# Fitting a minibinder to a putative pre-16S rRNA nuclease

How can a small protein cover exposed hydrophobic side chains while also satisfying the charges, amides and backbone groups around them? That is the problem posed by this site on the putative pre-16S rRNA nuclease of Chloroflexus aurantiacus, where strands and helices form one mixed surface.

Target sequence: MNDQIILALDVGERRIGVAISDADARIAAPLTTINAHPPERAIAQIVRLVQERGVSRVVVGLPLTMRGERGPQAEVVQRFADTLSSALSCPVEMFDERLTSVAAEQMLRNLGLKPAKIKAQIDQVAASIILQDYLDARRSNPNRSHELPHSSD

Starting minibinder, 64 residues: QNYYSEEEAKKYVKKFRKYLEKKGIKWTKKIEEKAYKIMDDLGKPEDPEIAFYVIFVRNFKSLQ

The predicted pose of the binder on its target:
Amino acid sequence: MNDQIILALDVGERRIGVAISDADARIAAPLTTINAHPPERAIAQIVRLVQERGVSRVVVGLPLTMRGERGPQAEVVQRFADTLSSALSCPVEMFDERLTSVAAEQMLRNLGLKPAKIKAQIDQVAASIILQDYLDARRSNPNRSHELPHSSD
Amino acid sequence: QNYYSEEEAKKYVKKFRKYLEKKGIKWTKKIEEKAYKIMDDLGKPEDPEIAFYVIFVRNFKSLQ
Repeated sequence: MNDQIILALDVGERRIGVAISDADARIAAPLTTINAHPPERAIAQIVRLVQERGVSRVVVGLPLTMRGERGPQAEVVQRFADTLSSALSCPVEMFDERLTSVAAEQMLRNLGLKPAKIKAQIDQVAASIILQDYLDARRSNPNRSHELPHSSD
Repeated sequence: QNYYSEEEAKKYVKKFRKYLEKKGIKWTKKIEEKAYKIMDDLGKPEDPEIAFYVIFVRNFKSLQ
């Protein structure tokens, strides 16, 4: 079967955290952090990464408010994702994210890292949390489409 | 050619072993084999030590 490598992005104002899955789309890992500016350079870096790693799908975290609504930050992220999607041949999907930066920070504090190192790593760790949650949700939510595999049997 | 030299791979696996043992998790051959396979599958992240930690924390029970 085809590889299911999935890339996830935690798009921030200054930095974009990047995470990647294994070929079976079961395990997420932090990969790198890139500069968000200028956005055309960030998009070019992501396009190159998608090509180099054979990525089949990109997941972008959508930062919702605590009420589950899109705020100004979510709209900025959505516009970035739209531009990225037009530059890629694979699908780009938004995934609801809440408190992933809090979870990422807690994980890094539990590792005993100093604040400067936590700051350097938090974005890509947050992206890996987004990706792992996406992968887990995908496996626990079987396809609800009414479309069944074609069977002439 | 390889994502990691043999020395790099051993270094990261040794650090991860030390972390797990500090947390009271017994290092087994099965865990070691999975650690090396993960390195082969995911390639070289910017910080492999942190990547391994995150992977195992989030996937601990499925890796045993």

All structures here are computed, and so is each judgment that a replacement strengthens, weakens or preserves binding; nothing is measured.

At the start, the binder's third helix lies across target residues I27, A29, P30, M107 and L111. The loop before it runs beside target L31 and T32, and the second helix approaches target D22 and R53. Each candidate is made from the baseline, the best design so far, and compared with it.

## I50R

What happens when arginine replaces isoleucine early in the binder's third helix? The candidate ranks far worse. I50 rests against target L108, L113 and Q121, a largely hydrophobic setting that probably suits a charged group poorly. The R50 design cannot be placed reliably, so its contacts are unknown.

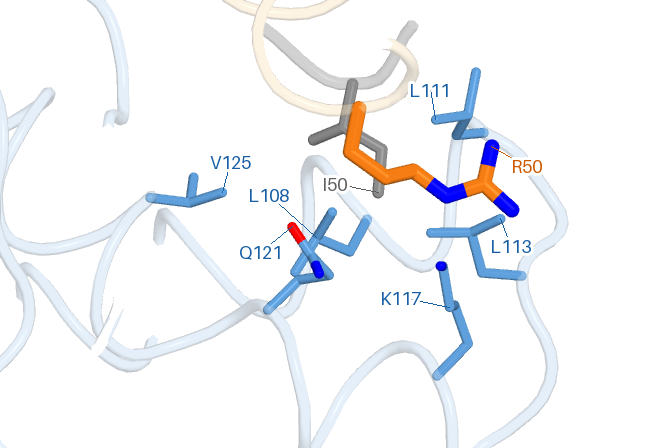
I50R laid onto the earlier design's pose, with the old side chain gray, the new one orange, and target residues including L108, L113 and Q121 blue. These views use one predicted model apiece and draw its polar contacts as dashes; the text follows the consensus of the predictions, so the two can differ.

## K44T

How does a short, neutral threonine compare with lysine in the binder's loop? Predicted affinity falls. K44 only grazes target L31 and R53, whereas T44 hydrogen-bonds to R53. However, binder L42 loses its backbone hydrogen bond to that arginine, and binder Y53 leaves target M107. The new bond may not repay those losses.

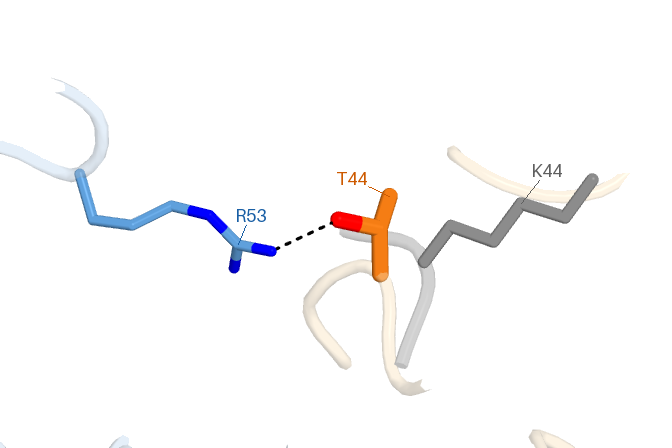
K44T beside target R53.

## V54Y

What does tyrosine do in place of valine within the third helix? It brings a large predicted loss. V54 nestles among target P30, M107 and V125, where an aromatic ring plausibly lacks room. With no dependable pose for the candidate, crowding remains an inference.

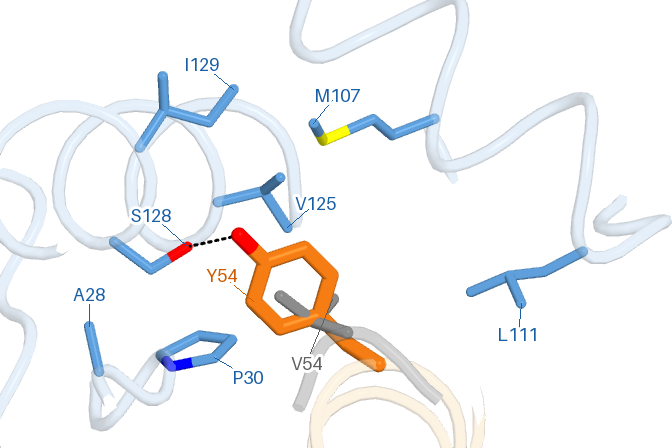
V54Y among target residues including P30, M107 and V125.

## I55A

What follows from trimming the next binder residue to alanine? The candidate ranks far better and becomes the baseline. I55 touches target I27 and A29, while A55 keeps only A29. Elsewhere, binder K15 gains contact with target L111, and binder Y53 loses target M107. A methyl group may let the helix settle more comfortably against the strand, even though it touches less.

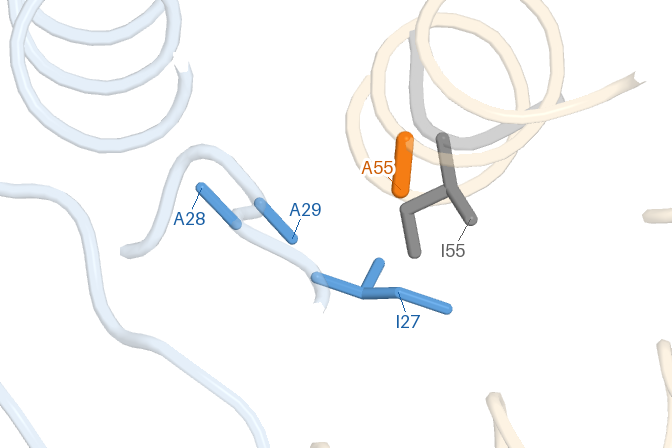
I55A facing target I27, A28 and A29.

## K44Y

How does an aromatic ring fare at loop position 44? It is expected to hurt. Lysine's faint contact with target L31 and R53 disappears, and tyrosine finds no lasting partner. Binder I50 and Y53 gain packing on target L108 and M107, respectively, so the contacts do not clearly explain the loss.

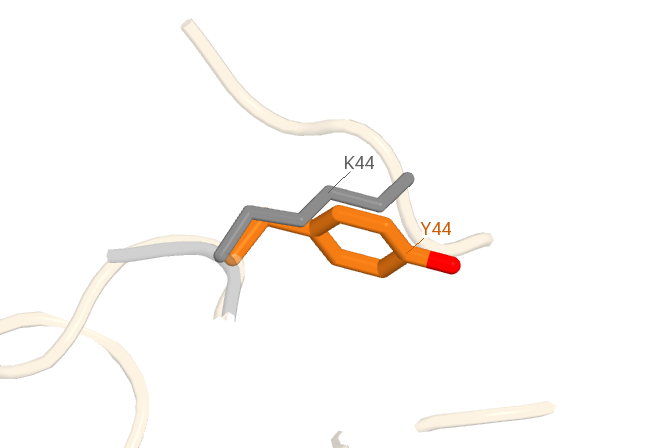
K44Y with the old binder laid onto the new pose and no target residue near enough to draw.

## P45G, A55G, V57M and R58H

What if P45G in the loop accompanies A55G, V57M and R58H in the third helix? Predicted affinity falls sharply, and no trustworthy pose emerges. In the baseline, P45 brushes target P30 and L31, A55 meets target A29, and V57 meets target M107. Binder R58 lies along target M107 and I129 and forms a salt bridge with D133. Glycines could loosen the backbone, and histidine is unlikely to preserve that bridge, but no single replacement can be blamed.

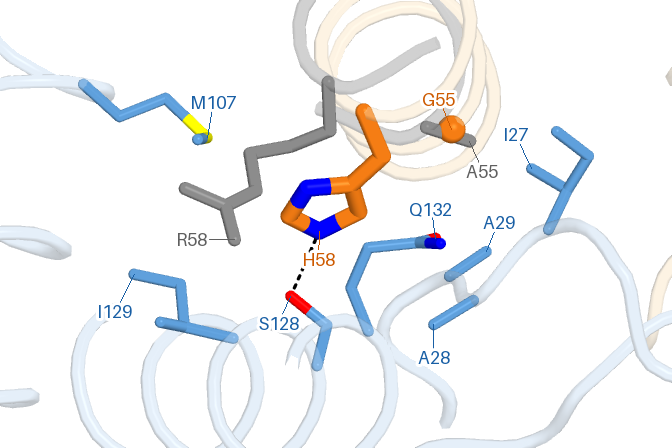
R58H and A55G with target residues including A29, M107, I129 and Q132.

## N59T

How does threonine compare with asparagine late in the third helix? It ranks far worse. Both touch target I27, but only N59 hydrogen-bonds to target Q132. Threonine's hydroxyl sits closer to the backbone and probably cannot reproduce the amide's reach.

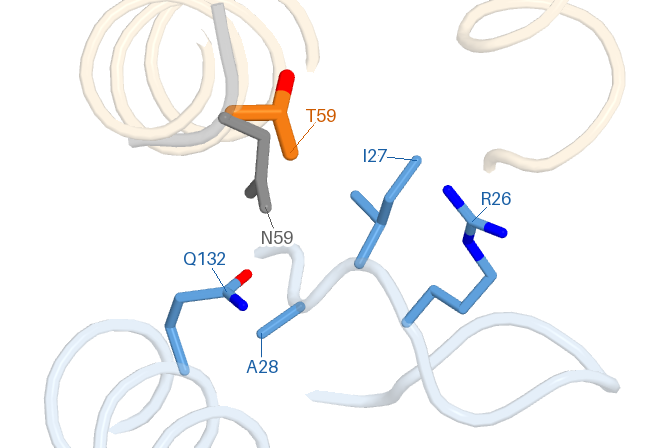
N59T near target R26, I27, A28 and Q132.

## K14E, K44Y, P45V and Y53L

What comes of combining K14E in the first helix, K44Y and P45V in the loop, and Y53L in the third helix? Predicted affinity is about unchanged, and the baseline stays. Binder position 14 has no stable target contact before or after. Y44 makes a backbone hydrogen bond to target R53, V45 packs against target L31, and L53 keeps tyrosine's contact with target L111. Binder D47 trades its salt bridge with target K117 for a hydrogen bond to Q121. Gains and losses may cancel.

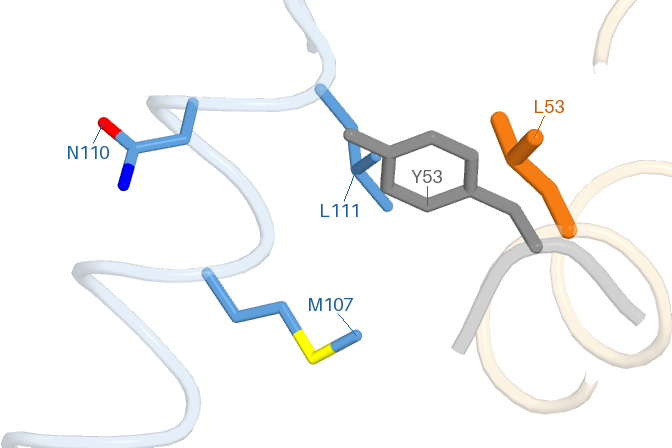
Y53L beside target M107, N110 and L111.

## E46K

What does reversing the charge at loop position 46 do? The predicted loss is large. E46 pairs its backbone with target L31, lies against T32, and hydrogen-bonds to T32 and Q124. Lysine retains only the backbone pairing. Its amine cannot accept hydrogen bonds as a carboxylate does, which likely accounts for the difference.

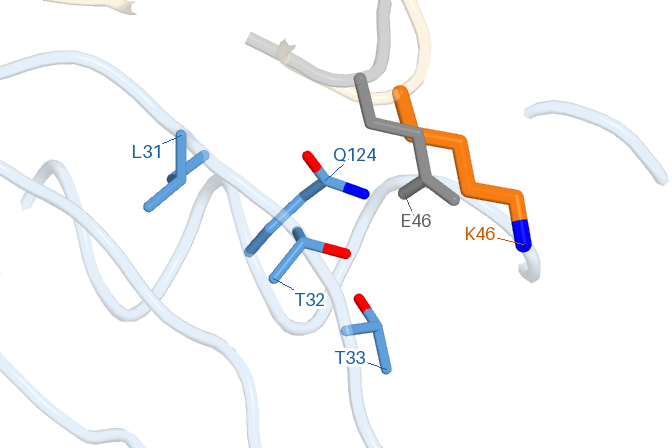
E46K with target L31, T32, T33 and Q124.

## P45V

How does valine fare in place of the loop's P45 when introduced alone? Predicted affinity rises, and P45V joins I55A in the baseline. Proline only skims target P30 and L31, whereas valine sits firmly against L31. Its branched hydrocarbon suits that leucine, and its preference for an extended backbone may also support the neighboring strand pairing.

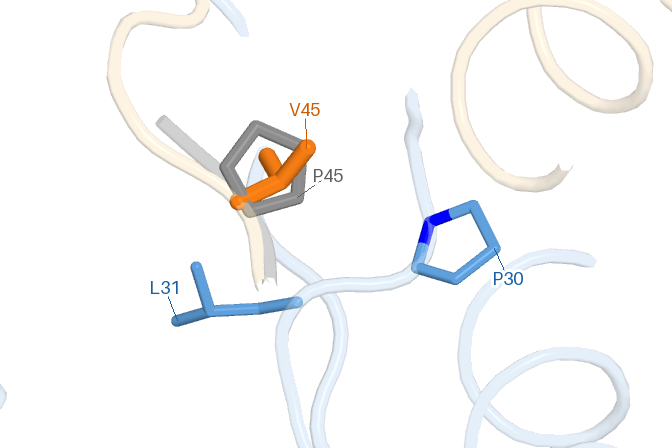
P45V next to target P30 and L31.

## K15R, G43V, E46K and A55G

What happens with K15R in the first helix, G43V and E46K in the loop, and A55G in the third helix? The candidate ranks far worse and has no reliable placement. In the baseline, K15 touches target L111, G43 grazes target R53, E46 engages target L31, T32 and Q124, and A55 meets target A29. E46K is a reasonable suspect given its earlier result, though the other replacements may contribute.

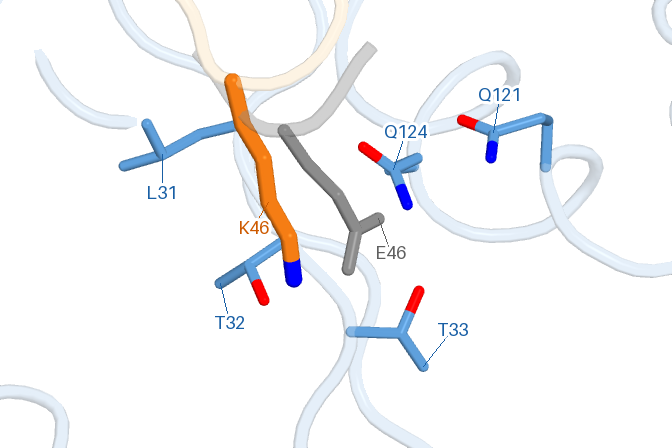
E46K near target residues including T32, Q121 and Q124.

## Y53F

What is the effect of removing the hydroxyl from binder Y53 in the third helix? Predicted affinity drops steeply. Phenylalanine keeps target L111 and adds M107, so local packing offers no explanation. Farther away, binder L42 loses target S21 and D22 and its backbone hydrogen bond to target R53, suggesting a shifted fit. The hydroxyl is not clearly essential, since the combination containing Y53L held level without it.

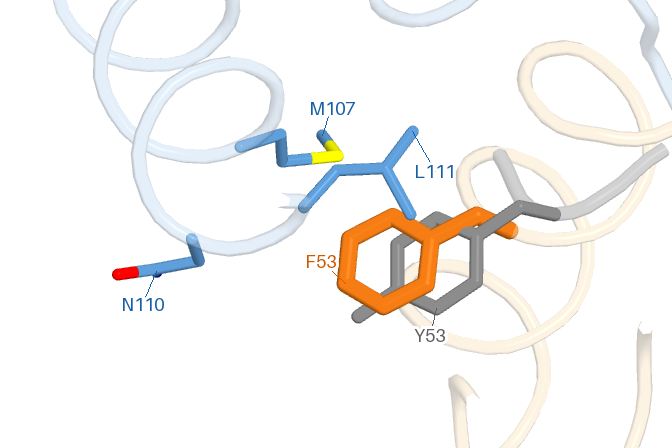
Y53F beside target M107, N110 and L111.

## E46D, Y53Q, A55M and R58Y

How does E46D in the loop combine with Y53Q, A55M and R58Y in the third helix? Together they are expected to hurt. D46 holds target L31 and T32 but no longer bonds to Q124. Q53 keeps target L111, and M55 reaches target I27 as well as A29, as isoleucine once did. Y58 lies against target M107, I129 and Q132 without the salt bridge to D133. Lost polar contacts and renewed bulk at position 55 are plausible costs, but cannot be separated.

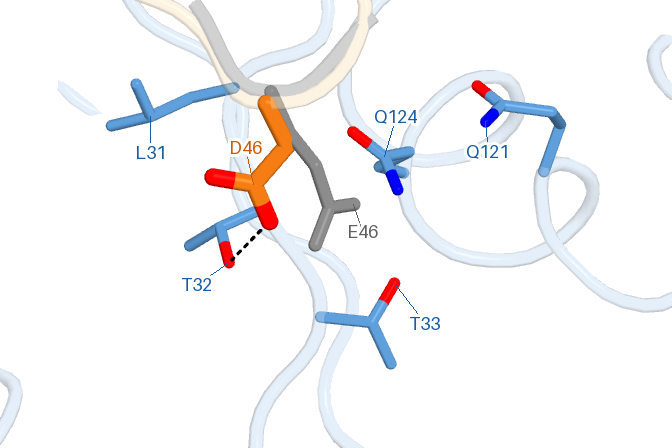
E46D with target residues including L31, T32 and Q124.

## I25K, L42I, K44Y and S62K

What results from the loop replacements I25K and K44Y, with L42I in the second helix and S62K in the third? The candidate ranks better, and all four enter the baseline. Binder position 25 has no lasting target contact in either form. I42 gives up target S21 but keeps D22, A29 and the backbone hydrogen bond to R53. Y44 retains its own backbone bond to target R53 and adds packing against L31. Where S62 hardly reached target I27, K62 forms a salt bridge with target D136.

The added packing and charge pairing could both help, although neither is tested alone here. K44Y by itself ranked worse before V45 was present, so its effect may depend on its neighbors.

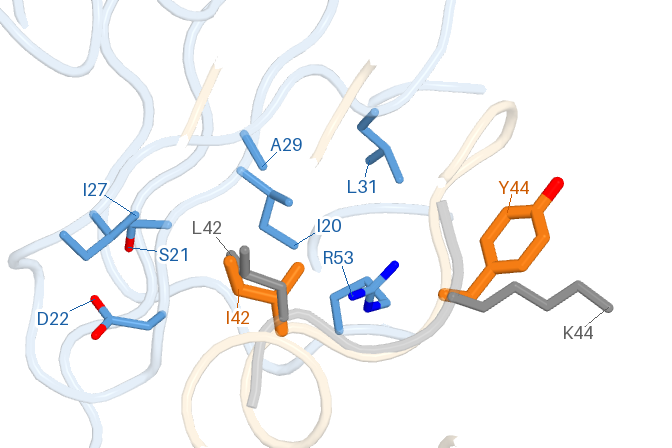
L42I and K44Y with target residues including D22, A29, L31 and R53.

## N59S

How does a small serine fare at position 59 of the third helix? It produces a large predicted loss. N59 now rests against target I27 and Q132 and hydrogen-bonds to the latter. Serine loses Q132 and scarcely reaches I27, suggesting that it is too short for either role.

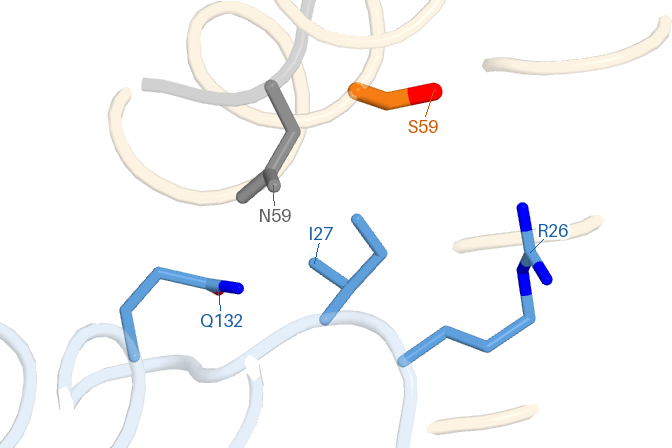
N59S near target R26, I27 and Q132.

## I42Y

What does tyrosine do at position 42 of the second helix? The candidate ranks far worse. Y42 keeps isoleucine's contacts, adds target I20 and S21, and hydrogen-bonds to the backbone of target I27. Yet binder K15, I38 and Y44 lose their packing on target L111, I27 and L31, respectively. Accommodating the ring may disturb the wider interface.

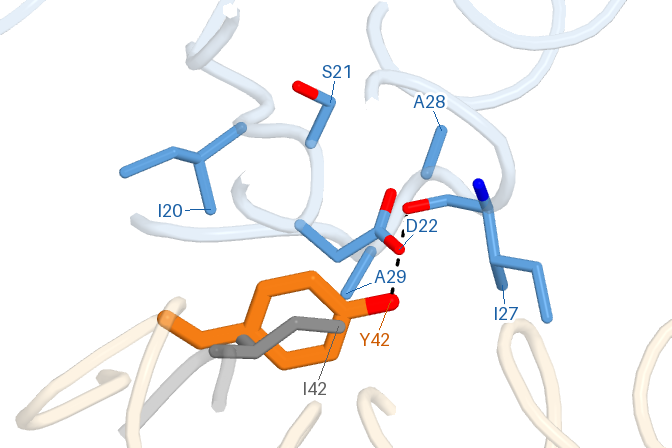
I42Y among target residues including I20, S21, D22 and I27.

## N59Y

What about tyrosine in place of binder N59? Predicted affinity falls a long way. The ring maintains contact with target I27 but loses both packing and hydrogen bonding to Q132, while binder Y44 leaves target L31. Extra surface apparently does not substitute for the amide.

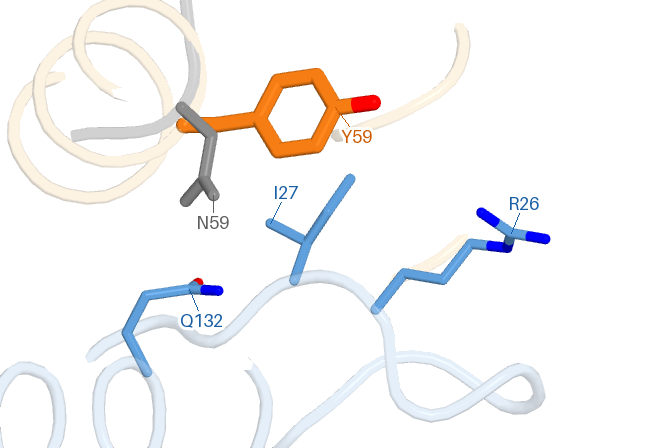
N59Y with target R26, I27 and Q132.

## N59H

How does histidine, which can both donate and accept hydrogen bonds, compare with binder N59? It ranks far worse. H59 touches target I27 but not Q132, and binder D41 and Y44 also lose packing. The placement of the polar atoms seems to matter more than their mere presence.

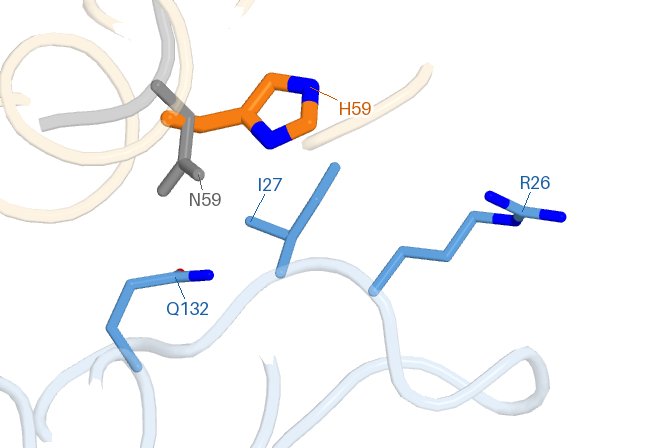
N59H beside target R26, I27 and Q132.

## N59D

What happens when aspartate keeps the shape of binder N59 but adds a negative charge? It is expected to hurt greatly. D59 retains target I27 and forms a salt bridge with target R26, but loses Q132. Aspartate lacks the amide's hydrogen-bond donor, and the new charge pair apparently cannot compensate.

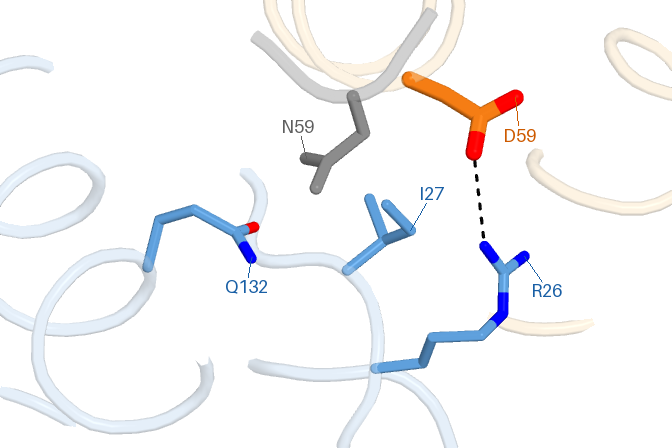
N59D near target R26, I27 and Q132.

## The design with I25K, L42I, K44Y, P45V, I55A and S62K

The best design overall carries these six replacements and ranks far better than the start, with a confidently predicted interface.

Final sequence: QNYYSEEEAKKYVKKFRKYLEKKGKKWTKKIEEKAYKIMDDIGYVEDPEIAFYVAFVRNFKKLQ

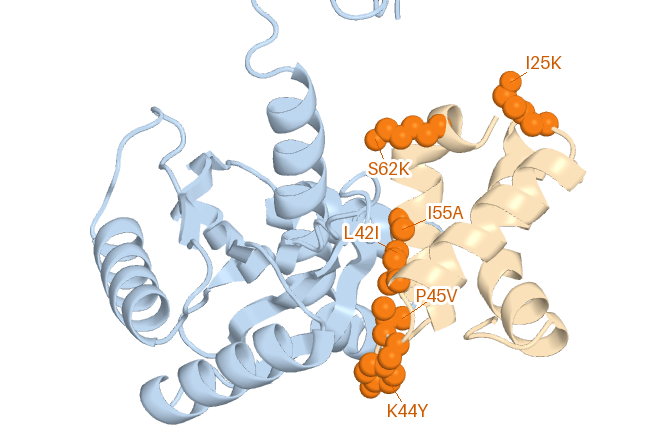
The whole final complex, with the target pale blue, the binder pale orange, and side chains that differ from the start as orange spheres.

## What this target wants from a binder

Along the binder's third helix, the predictions favor modestly sized hydrophobic side chains: I50 against target L111 and L113, V54 among target P30, M107 and V125, and a small A55 facing target A29. Binder Y53 covers target L111, and V57 covers target M107. Farther along, the favored design turns polar, with the N59 amide bonded to target Q132 and the positive R58 and K62 paired with target D133 and D136. Neither salt bridge is tested in isolation.

In the binder's loop, the predictions favor valine at 45 against target L31 and glutamate at 46, whose backbone pairs with L31 while it also bonds to T32. Binder I42 and Y44 supply packing and backbone hydrogen bonds to target R53, with Y44 favored only in combination.

The predictions argue against arginine at binder position 50, lysine at 46, threonine at 44, tyrosine at 42 or 54, phenylalanine at 53, bulk at 55, and every tested substitute for N59. They favor side chains that fit their own site while preserving the rest of the interface, even over ones that make more local contacts.